Interviewer: What is the target?

Designer: It is a bacterial protein containing a DUF6194 domain. The site consists mostly of loops, bordered by a positively charged stretch of helix.

Interviewer: The target sequence is: MMKQVDFEAFIMGLPNVQREENFGYSLFFVGDDRSLPFVTIIDSDNDYDNVSNLNRKDVFRLNIGVSKETFNNLITGPLDGDIDYSVLNVFLPHPHYSRQHFVCILNPDGENVEKTKQLIVEAHSIAEERLHRKDRS

The starting minibinder, 88 residues long, is: HLTPLERKELMLKELREAYAELIVGLNQKMPENFNAVDDIYDASGGNPSEAQMAEVRRLLALKDKYAAQMKEVNKEYERLRAIIEAMV

Computed backbone of the complex, before any changes:
């Protein structure tokens, strides 16, 4: 089972990644543009983000900005139902940014470890492409 | 009656909640502009027309405006937090 620090090391191993900490989130960006992280990680509840019961030992949530197509393939149920955001090892729509195609997962395990890495690489590629388009404009 | 310490703690909590609300709103706007740019590139097969590039530039400028607003919100939050923390 990959721990939080192992996922952070994987993300930092991708090209041109910068890491910041803010309000208990680890935020990961491509390059110097701080307008949108491609992945964030949180390991404790705060006043506005407390749906995942993160005050359990060694529990963390990865939040990953994927493509619209990937989001729709991964999140197949209705978004207006009651979602249990405290369940480990399940891909869920992000509680605040699902319309922005963020998904989340607590403590990826089993087959979902490699799937999570694939989604992180996709999110990184999306952020890289956006950066190149901004540079050309 | 709230003690001075309890009042300070309540003010900090209210500040964090107001800040969180503003940041969520801004964080939703910036990726919407990125998604709109992505859509233009997809529709043009990677070769936007001159008119489509004008719209891309407008959307990126708007995204930069939201990023600047977030920077101002962060700055004001830190200023207010410091004032409240200095209270007895």
């Amino acid at each position: 089972m990959m721990k939080q620090v192992d996922f952070e090391a994987f993300i930092m191993g991708l090209p041109n990644v910068q890491r910041e900490e803010n309000f208990g989130y680890s935020l990961f960006f491509v390059g110097d543009d701080r307008s949108l992280p491609f992945v964030t990680i949180i390991d404790s509840d705060n006043d506005y983000d407390n749906v995942s019961n993160l005050n359990r030992k060694d529990v963390f949530r990865l939040n990953i900005g994927v493509s619209k197509e990937t989001f729709n393939n991964l999140i197949t149920g209705p978004l207006d139902g009651d979602i249990d955001y405290s369940v480990l090892n399940v891909f869920l729509p992000h509680p605040h940014y699902s319309r922005q195609h963020f998904v989340c997962i607590l403590n990826p395990d089993g087959e979902n470890v490699e799937k999570t890495k694939q989604l992180i690489v996709e999110a990184h590629s999306i952020a890289e492409e956006r950066l190149h388009r901004k540079d050309r404009s | 009656h709230l003690t001075p310490l309890e009042r300070k703690e309540l003010m900090l909590k209210e500040l964090r909640e107001a800040y969180a609300e503003l940041i969520v709103g801004l964080n939703q706007k910036m990726p919407e502009n990125f998604n709109a740019v992505d859509d233009i590139y997809d529709a043009s097969g990677g070769n936007p027309s001159e008119a489509q590039m004008a719209e891309v530039r407008r959307l990126l400028a708007l995204k930069d405006k939201y990023a600047a607003q977030m920077k101002e919100v962060n700055k004001e939050y830190e200023r207010l937090r410091a004032i409240i923390e200095a209270m007895v």

How do they meet, and how are variants compared?

Designer: The binder's first helix runs from target F23, D47 and Y48, past Y97 and L36, to R130 and R133. Its second helix meets target D33, S35 and K134. Each variant is compared with the working design, the best so far. All structures are models, and all effects on binding are computed from them, not measured.

Interviewer: What does Q to L at position 28 do?

Designer: It scores below the starting design. On the first helix, binder Q28 hydrogen bonds to the backbone of target H96 and rests against Y97 and Q100. Leucine cannot make that bond, a plausible cost, though the variant has no reliable pose to inspect.

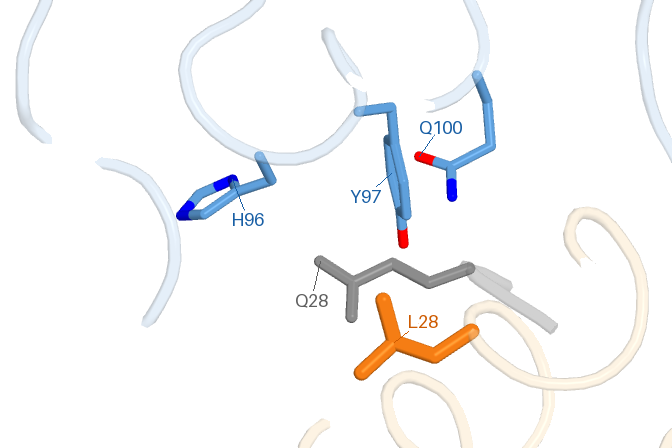
Q to L at position 28, with the old side chain gray, the new one orange, and target H96, Y97 and Q100 blue. Here and below, any dashes link polar atoms that lie close in one sampled model; some don't hold up in repeat predictions, and the text doesn't count them.

Interviewer: And N to Y at position 35?

Designer: Predicted binding is reduced. Binder N35, further along that helix, hydrogen bonds to target R130. The variant's placement is uncertain, but a bulky ring may be unable to reproduce the small amide's bond.

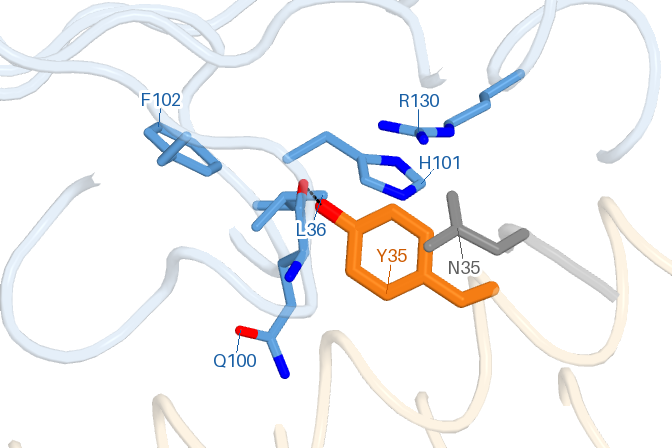
N to Y at position 35, with target L36, Q100, H101, F102 and R130.

Interviewer: On the second helix, what about K to E at position 63?

Designer: It is inferior by the score. Binder K63 forms a salt bridge with target D33 and touches S35, though it lies near the positive K134. No dependable pose emerges with glutamate. Repulsion from D33 may outweigh any attraction to K134.

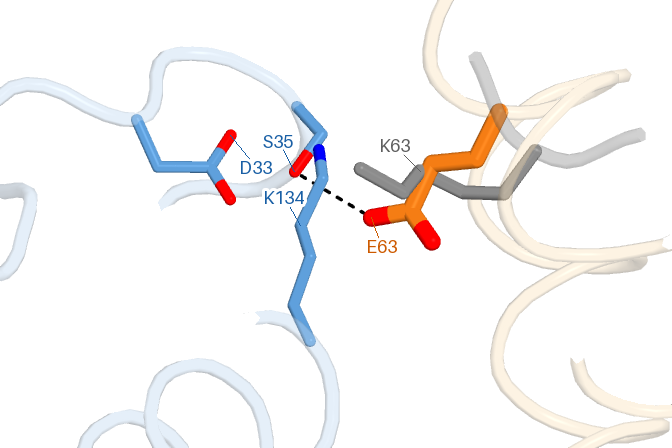
K to E at position 63, with target D33, S35 and K134.

Interviewer: How does Q to M at position 28 fare?

Designer: It scores below the working design, and its contacts are uncertain. Methionine has roughly glutamine's reach but, like leucine, lacks the amide. Both results suggest that the bond to target H96 matters.

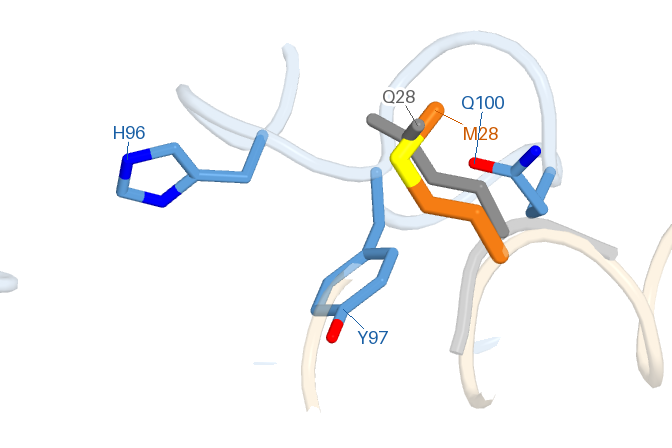
Q to M at position 28, with target H96, Y97 and Q100.

Interviewer: What about D to W at position 38?

Designer: Predicted binding is reduced. Binder D38, on the first helix, makes salt bridges with target R130 and R133. Tryptophan removes the charge and adds bulk. Without a trustworthy pose, those effects cannot be separated.

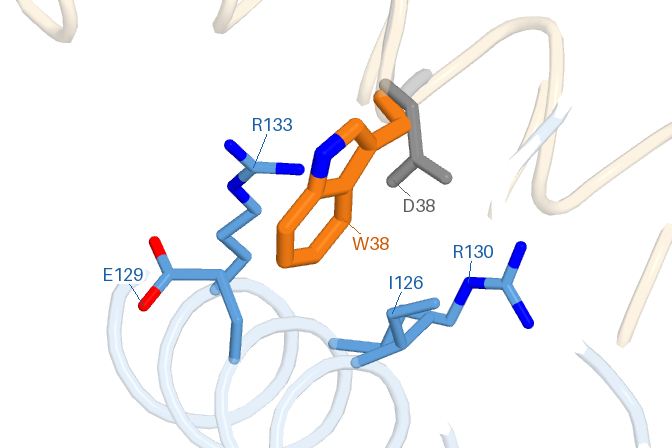
D to W at position 38, overlaid on the earlier design's pose, with target I126, E129, R130 and R133.

Interviewer: And D to P at position 38?

Designer: That scores far below the working design, with no settled pose. Besides giving up the salt bridges, proline lacks the backbone hydrogen that a helix uses, so it may distort this segment.

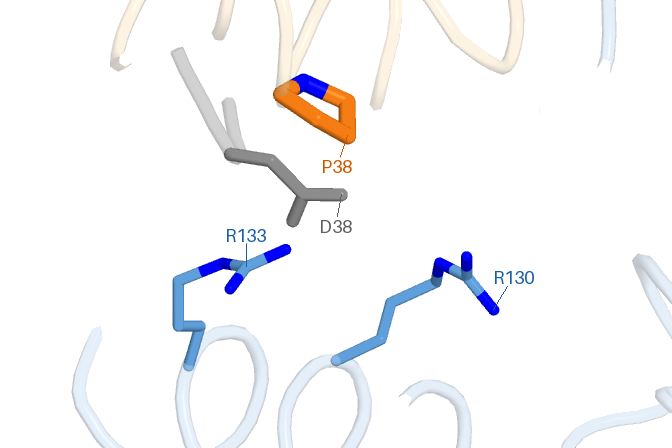
D to P at position 38, with target R130 and R133.

Interviewer: What happens with D to E at position 38?

Designer: Predicted binding is greatly reduced. Glutamate keeps the charge that pairs with the target arginines, yet the binder cannot be placed reliably. The extra length may be unsuitable, but the contacts do not explain so large a drop.

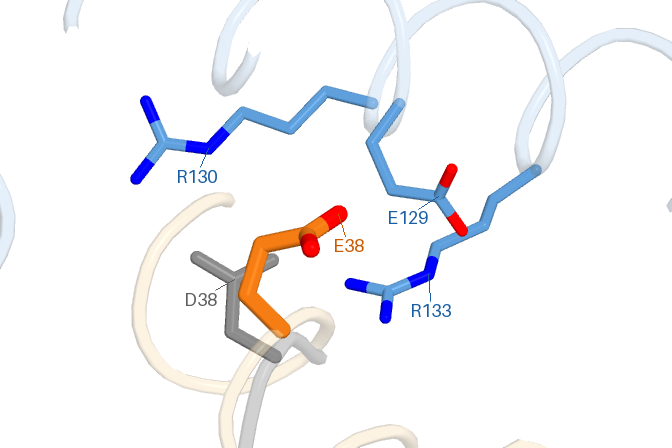
D to E at position 38, overlaid on the earlier design's pose, with target E129, R130 and R133.

Interviewer: How about E to R at position 32?

Designer: The variant is inferior by the score. Binder E32, on the first helix, only grazes target Q100, and arginine's contacts are unresolved. Reversing the charge near a positive target surface might hurt, but that is conjecture.

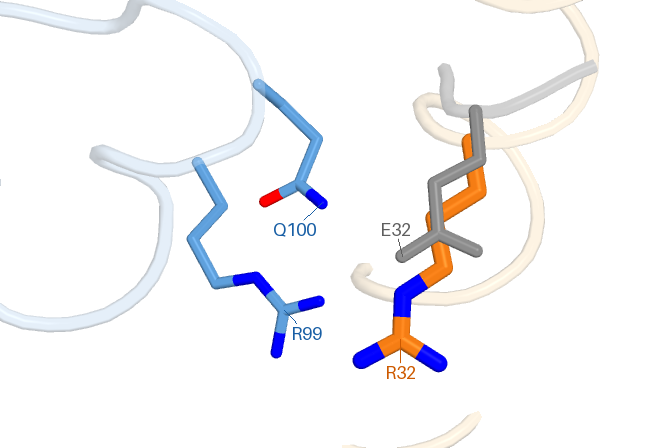
E to R at position 32, with target R99 and Q100.

Interviewer: What does D to Y at position 64 do?

Designer: It scores far below the working design. Binder D64 links the second helix to target K134 through a salt bridge. Neutral tyrosine cannot replace that pairing, which may be why no convincing pose appears.

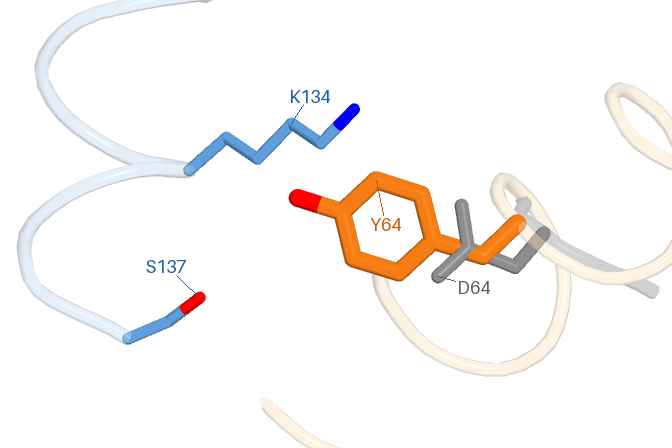
D to Y at position 64, with target K134 and S137.

Interviewer: And Y to N at position 41?

Designer: Predicted binding is sharply reduced. Binder Y41, on the first helix, lies against target R133. The new arrangement is uncertain, but asparagine probably offers arginine too little surface compared with an aromatic ring.

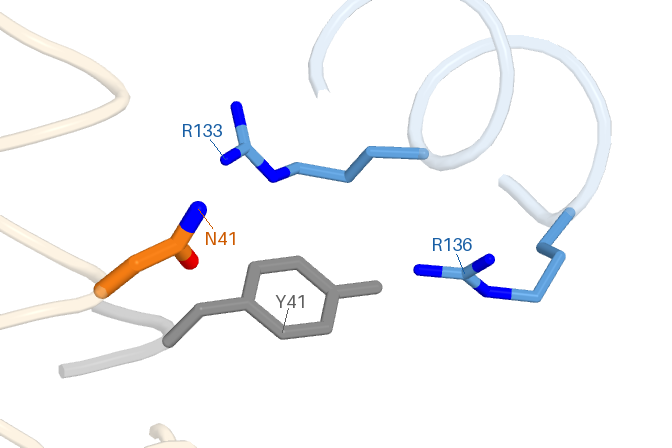
Y to N at position 41, with target R133 and R136.

Interviewer: What about M to R at position 70?

Designer: It scores far above the start and becomes the working design. Binder M70, on the second helix, has no consistent target contact, whereas arginine hydrogen bonds to the backbone of target R34 and S35. Its long reach and hydrogen bond donors likely suit the loop's carbonyl oxygens.

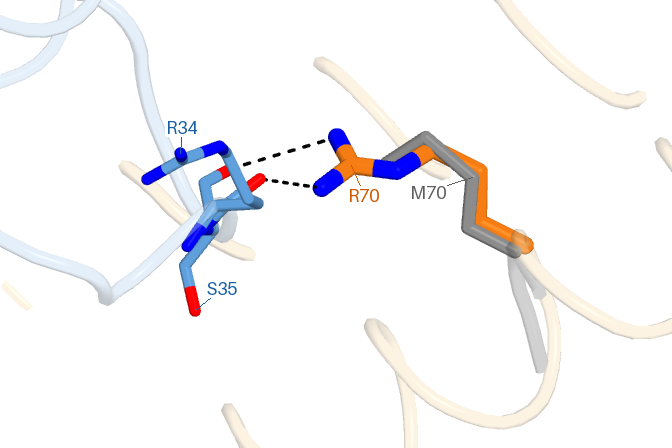
M to R at position 70, with target R34 and S35.

Interviewer: How does L to F at position 60 fare?

Designer: Predicted binding is improved, and the edit is carried forward. From the second helix, leucine touches target K134, while phenylalanine also reaches R133 and S137. The broader ring probably covers more of those long, basic side chains. Elsewhere, binder V24, K63 and R70 gain packing against target Y48, K134 and S35, respectively.

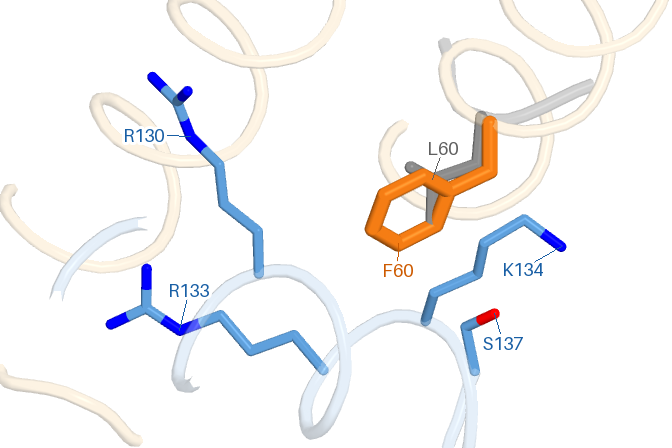
L to F at position 60, with target R130, R133, K134 and S137.

Interviewer: And F to L at position 34?

Designer: It is superior by the score and is kept. On the first helix, leucine retains the ring's contacts with target L36 and R130 but gives up S35. The packing just gained by binder V24 and K63 also disappears. A smaller hydrophobic residue may fit more comfortably, though the contacts alone do not explain the gain.

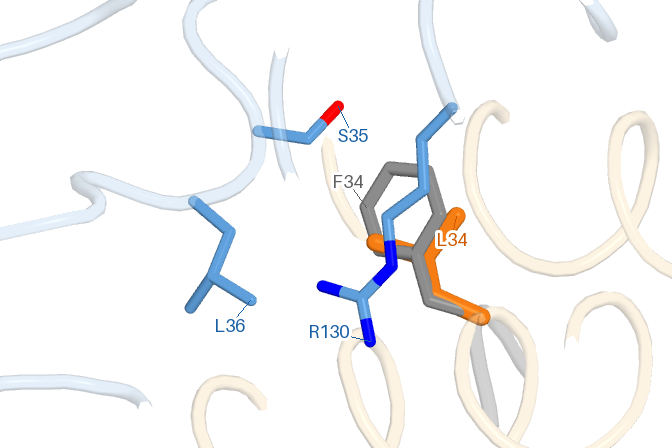
F to L at position 34, with target S35, L36 and R130.

Interviewer: What happens with P to Y at position 31?

Designer: The variant scores above the working design and replaces it. Proline touches target L36 and Q100. Tyrosine keeps both, adds Y97 and F102, and hydrogen bonds to the backbone of target P37. It may help both by filling this aromatic patch and by making the first helix more regular.

Binder V24 regains target Y48, and binder N27 and M30 meet target L36. Meanwhile, binder R16 loses packing against target D47 while keeping its salt bridge, and binder R70 loses its bond to target R34.

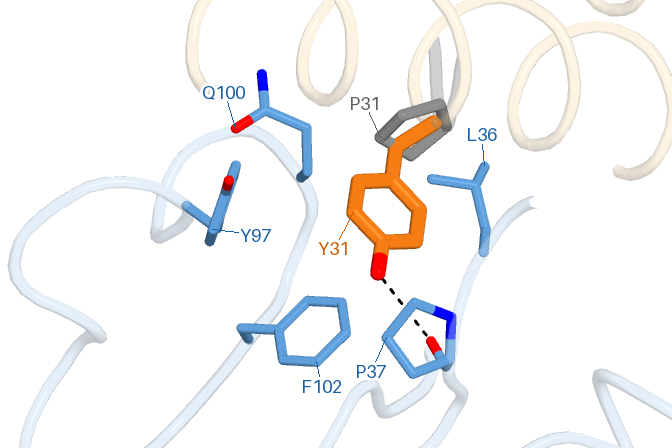
P to Y at position 31, with target L36, P37, Y97, Q100 and F102.

Interviewer: What about D to L at position 38?

Designer: Predicted binding is essentially unchanged, so aspartate stays. Leucine trades the salt bridges for packing against target E129 and R130, and binder D42 now lies near the similarly negative E129. The bridges thus seem replaceable here. The other edits at position 38 belong to the starting design, so the difference could reflect either leucine itself or a more tolerant interface.

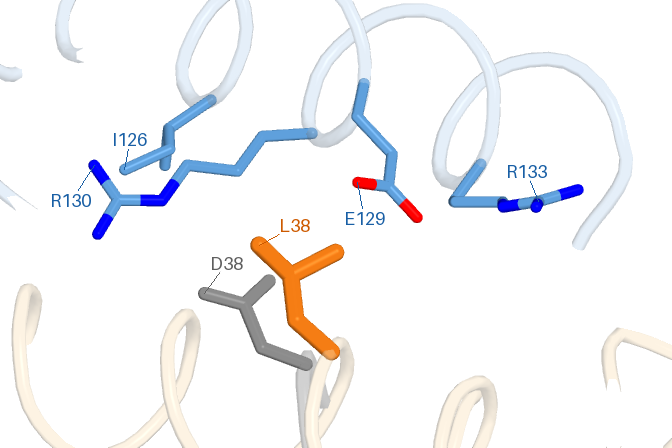
D to L at position 38, with target I126, E129, R130 and R133.

Interviewer: And F to Y at position 60?

Designer: It scores about level, and phenylalanine remains. Tyrosine only brushes target R130, R133, K134 and S137, and binder M53 and R57 lose contact with S137. Binder D64 is no longer close to the negative target D33, which might offset the looser packing.

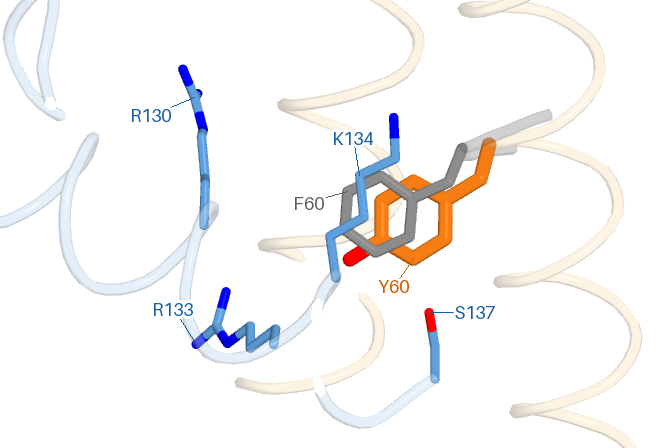
F to Y at position 60, with target R130, R133, K134 and S137.

Interviewer: How does Y to W at position 41 do?

Designer: The score is much the same, so the edit is not kept. Tryptophan preserves the contact with target R133 and adds R136. Taken with the asparagine result, this suggests that a broad ring is useful and tyrosine is large enough.

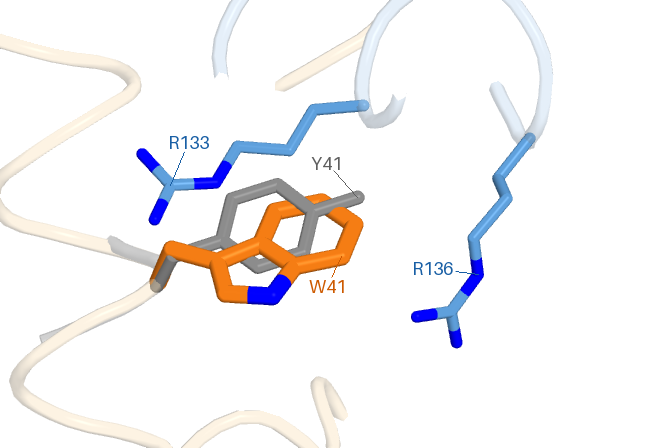
Y to W at position 41, with target R133 and R136.

Interviewer: What does Y to F at position 19 do?

Designer: Predicted binding is about unchanged, and tyrosine stays. Binder Y19, early in the first helix, leans on target F23, while phenylalanine makes no lasting contact. Binder K13 gains contact with target D47, so either that compensates or the F23 contact contributes little.

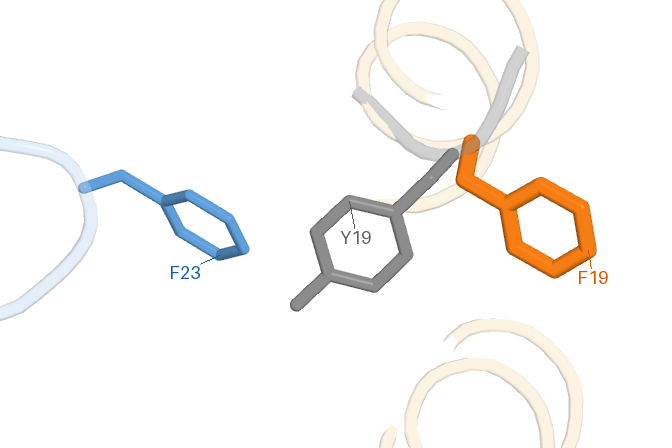
Y to F at position 19, with target F23.

Interviewer: And R to S at position 16?

Designer: It scores roughly even with the working design, which keeps arginine. On the first helix, binder R16 forms a salt bridge with target D47, which serine scarcely reaches. That bridge appears dispensable, perhaps because water competes for charges at the interface's edge.

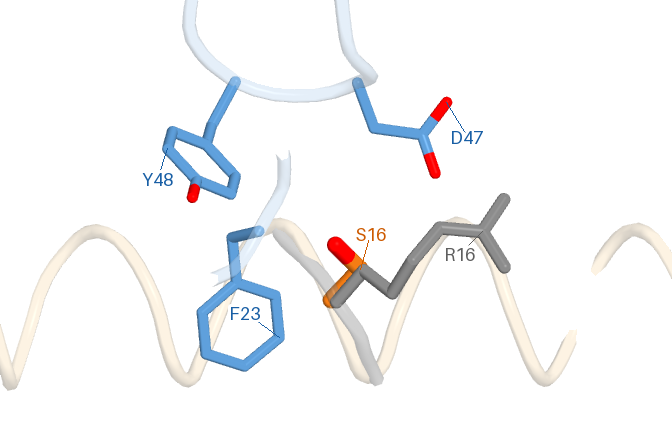
R to S at position 16, with target F23, D47 and Y48.

Interviewer: Which design ranks highest overall?

Designer: The one combining M to R at position 70, L to F at position 60, F to L at position 34 and P to Y at position 31. It scores far above the start, and its interface is predicted with confidence.

Its sequence is: HLTPLERKELMLKELREAYAELIVGLNQKMYENLNAVDDIYDASGGNPSEAQMAEVRRLFALKDKYAAQRKEVNKEYERLRAIIEAMV

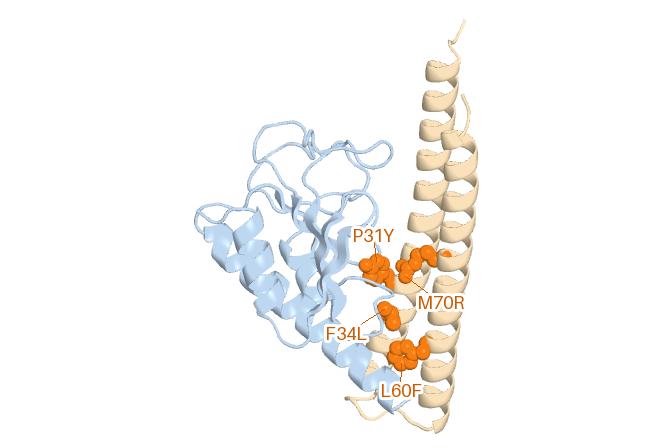
The final complex, with the target pale blue, the binder pale orange and side chains that differ from the start as orange spheres.

Interviewer: What does this target want from a binder?

Designer: The predictions favor side chains that hydrogen bond to the backbone of its loops: binder R70 to target S35, binder Y31 to target P37, and binder Q28 to target H96. Against the target's basic helix, they favor leucine at position 34, asparagine at 35, and aromatic rings at 41 and 60. They also favor matched charges, with binder K63 facing target D33 and binder D64 facing target K134. Aspartate suits position 38, although leucine does about as well in the final design, and positions 16 and 19 tolerate the edits tried.

Judging from the starting design, the predictions argue against hydrophobic replacements at binder position 28, charge reversals at 32 or 63, tyrosine at 35 or 64, a small polar residue at 41, and tryptophan, proline or glutamate at 38.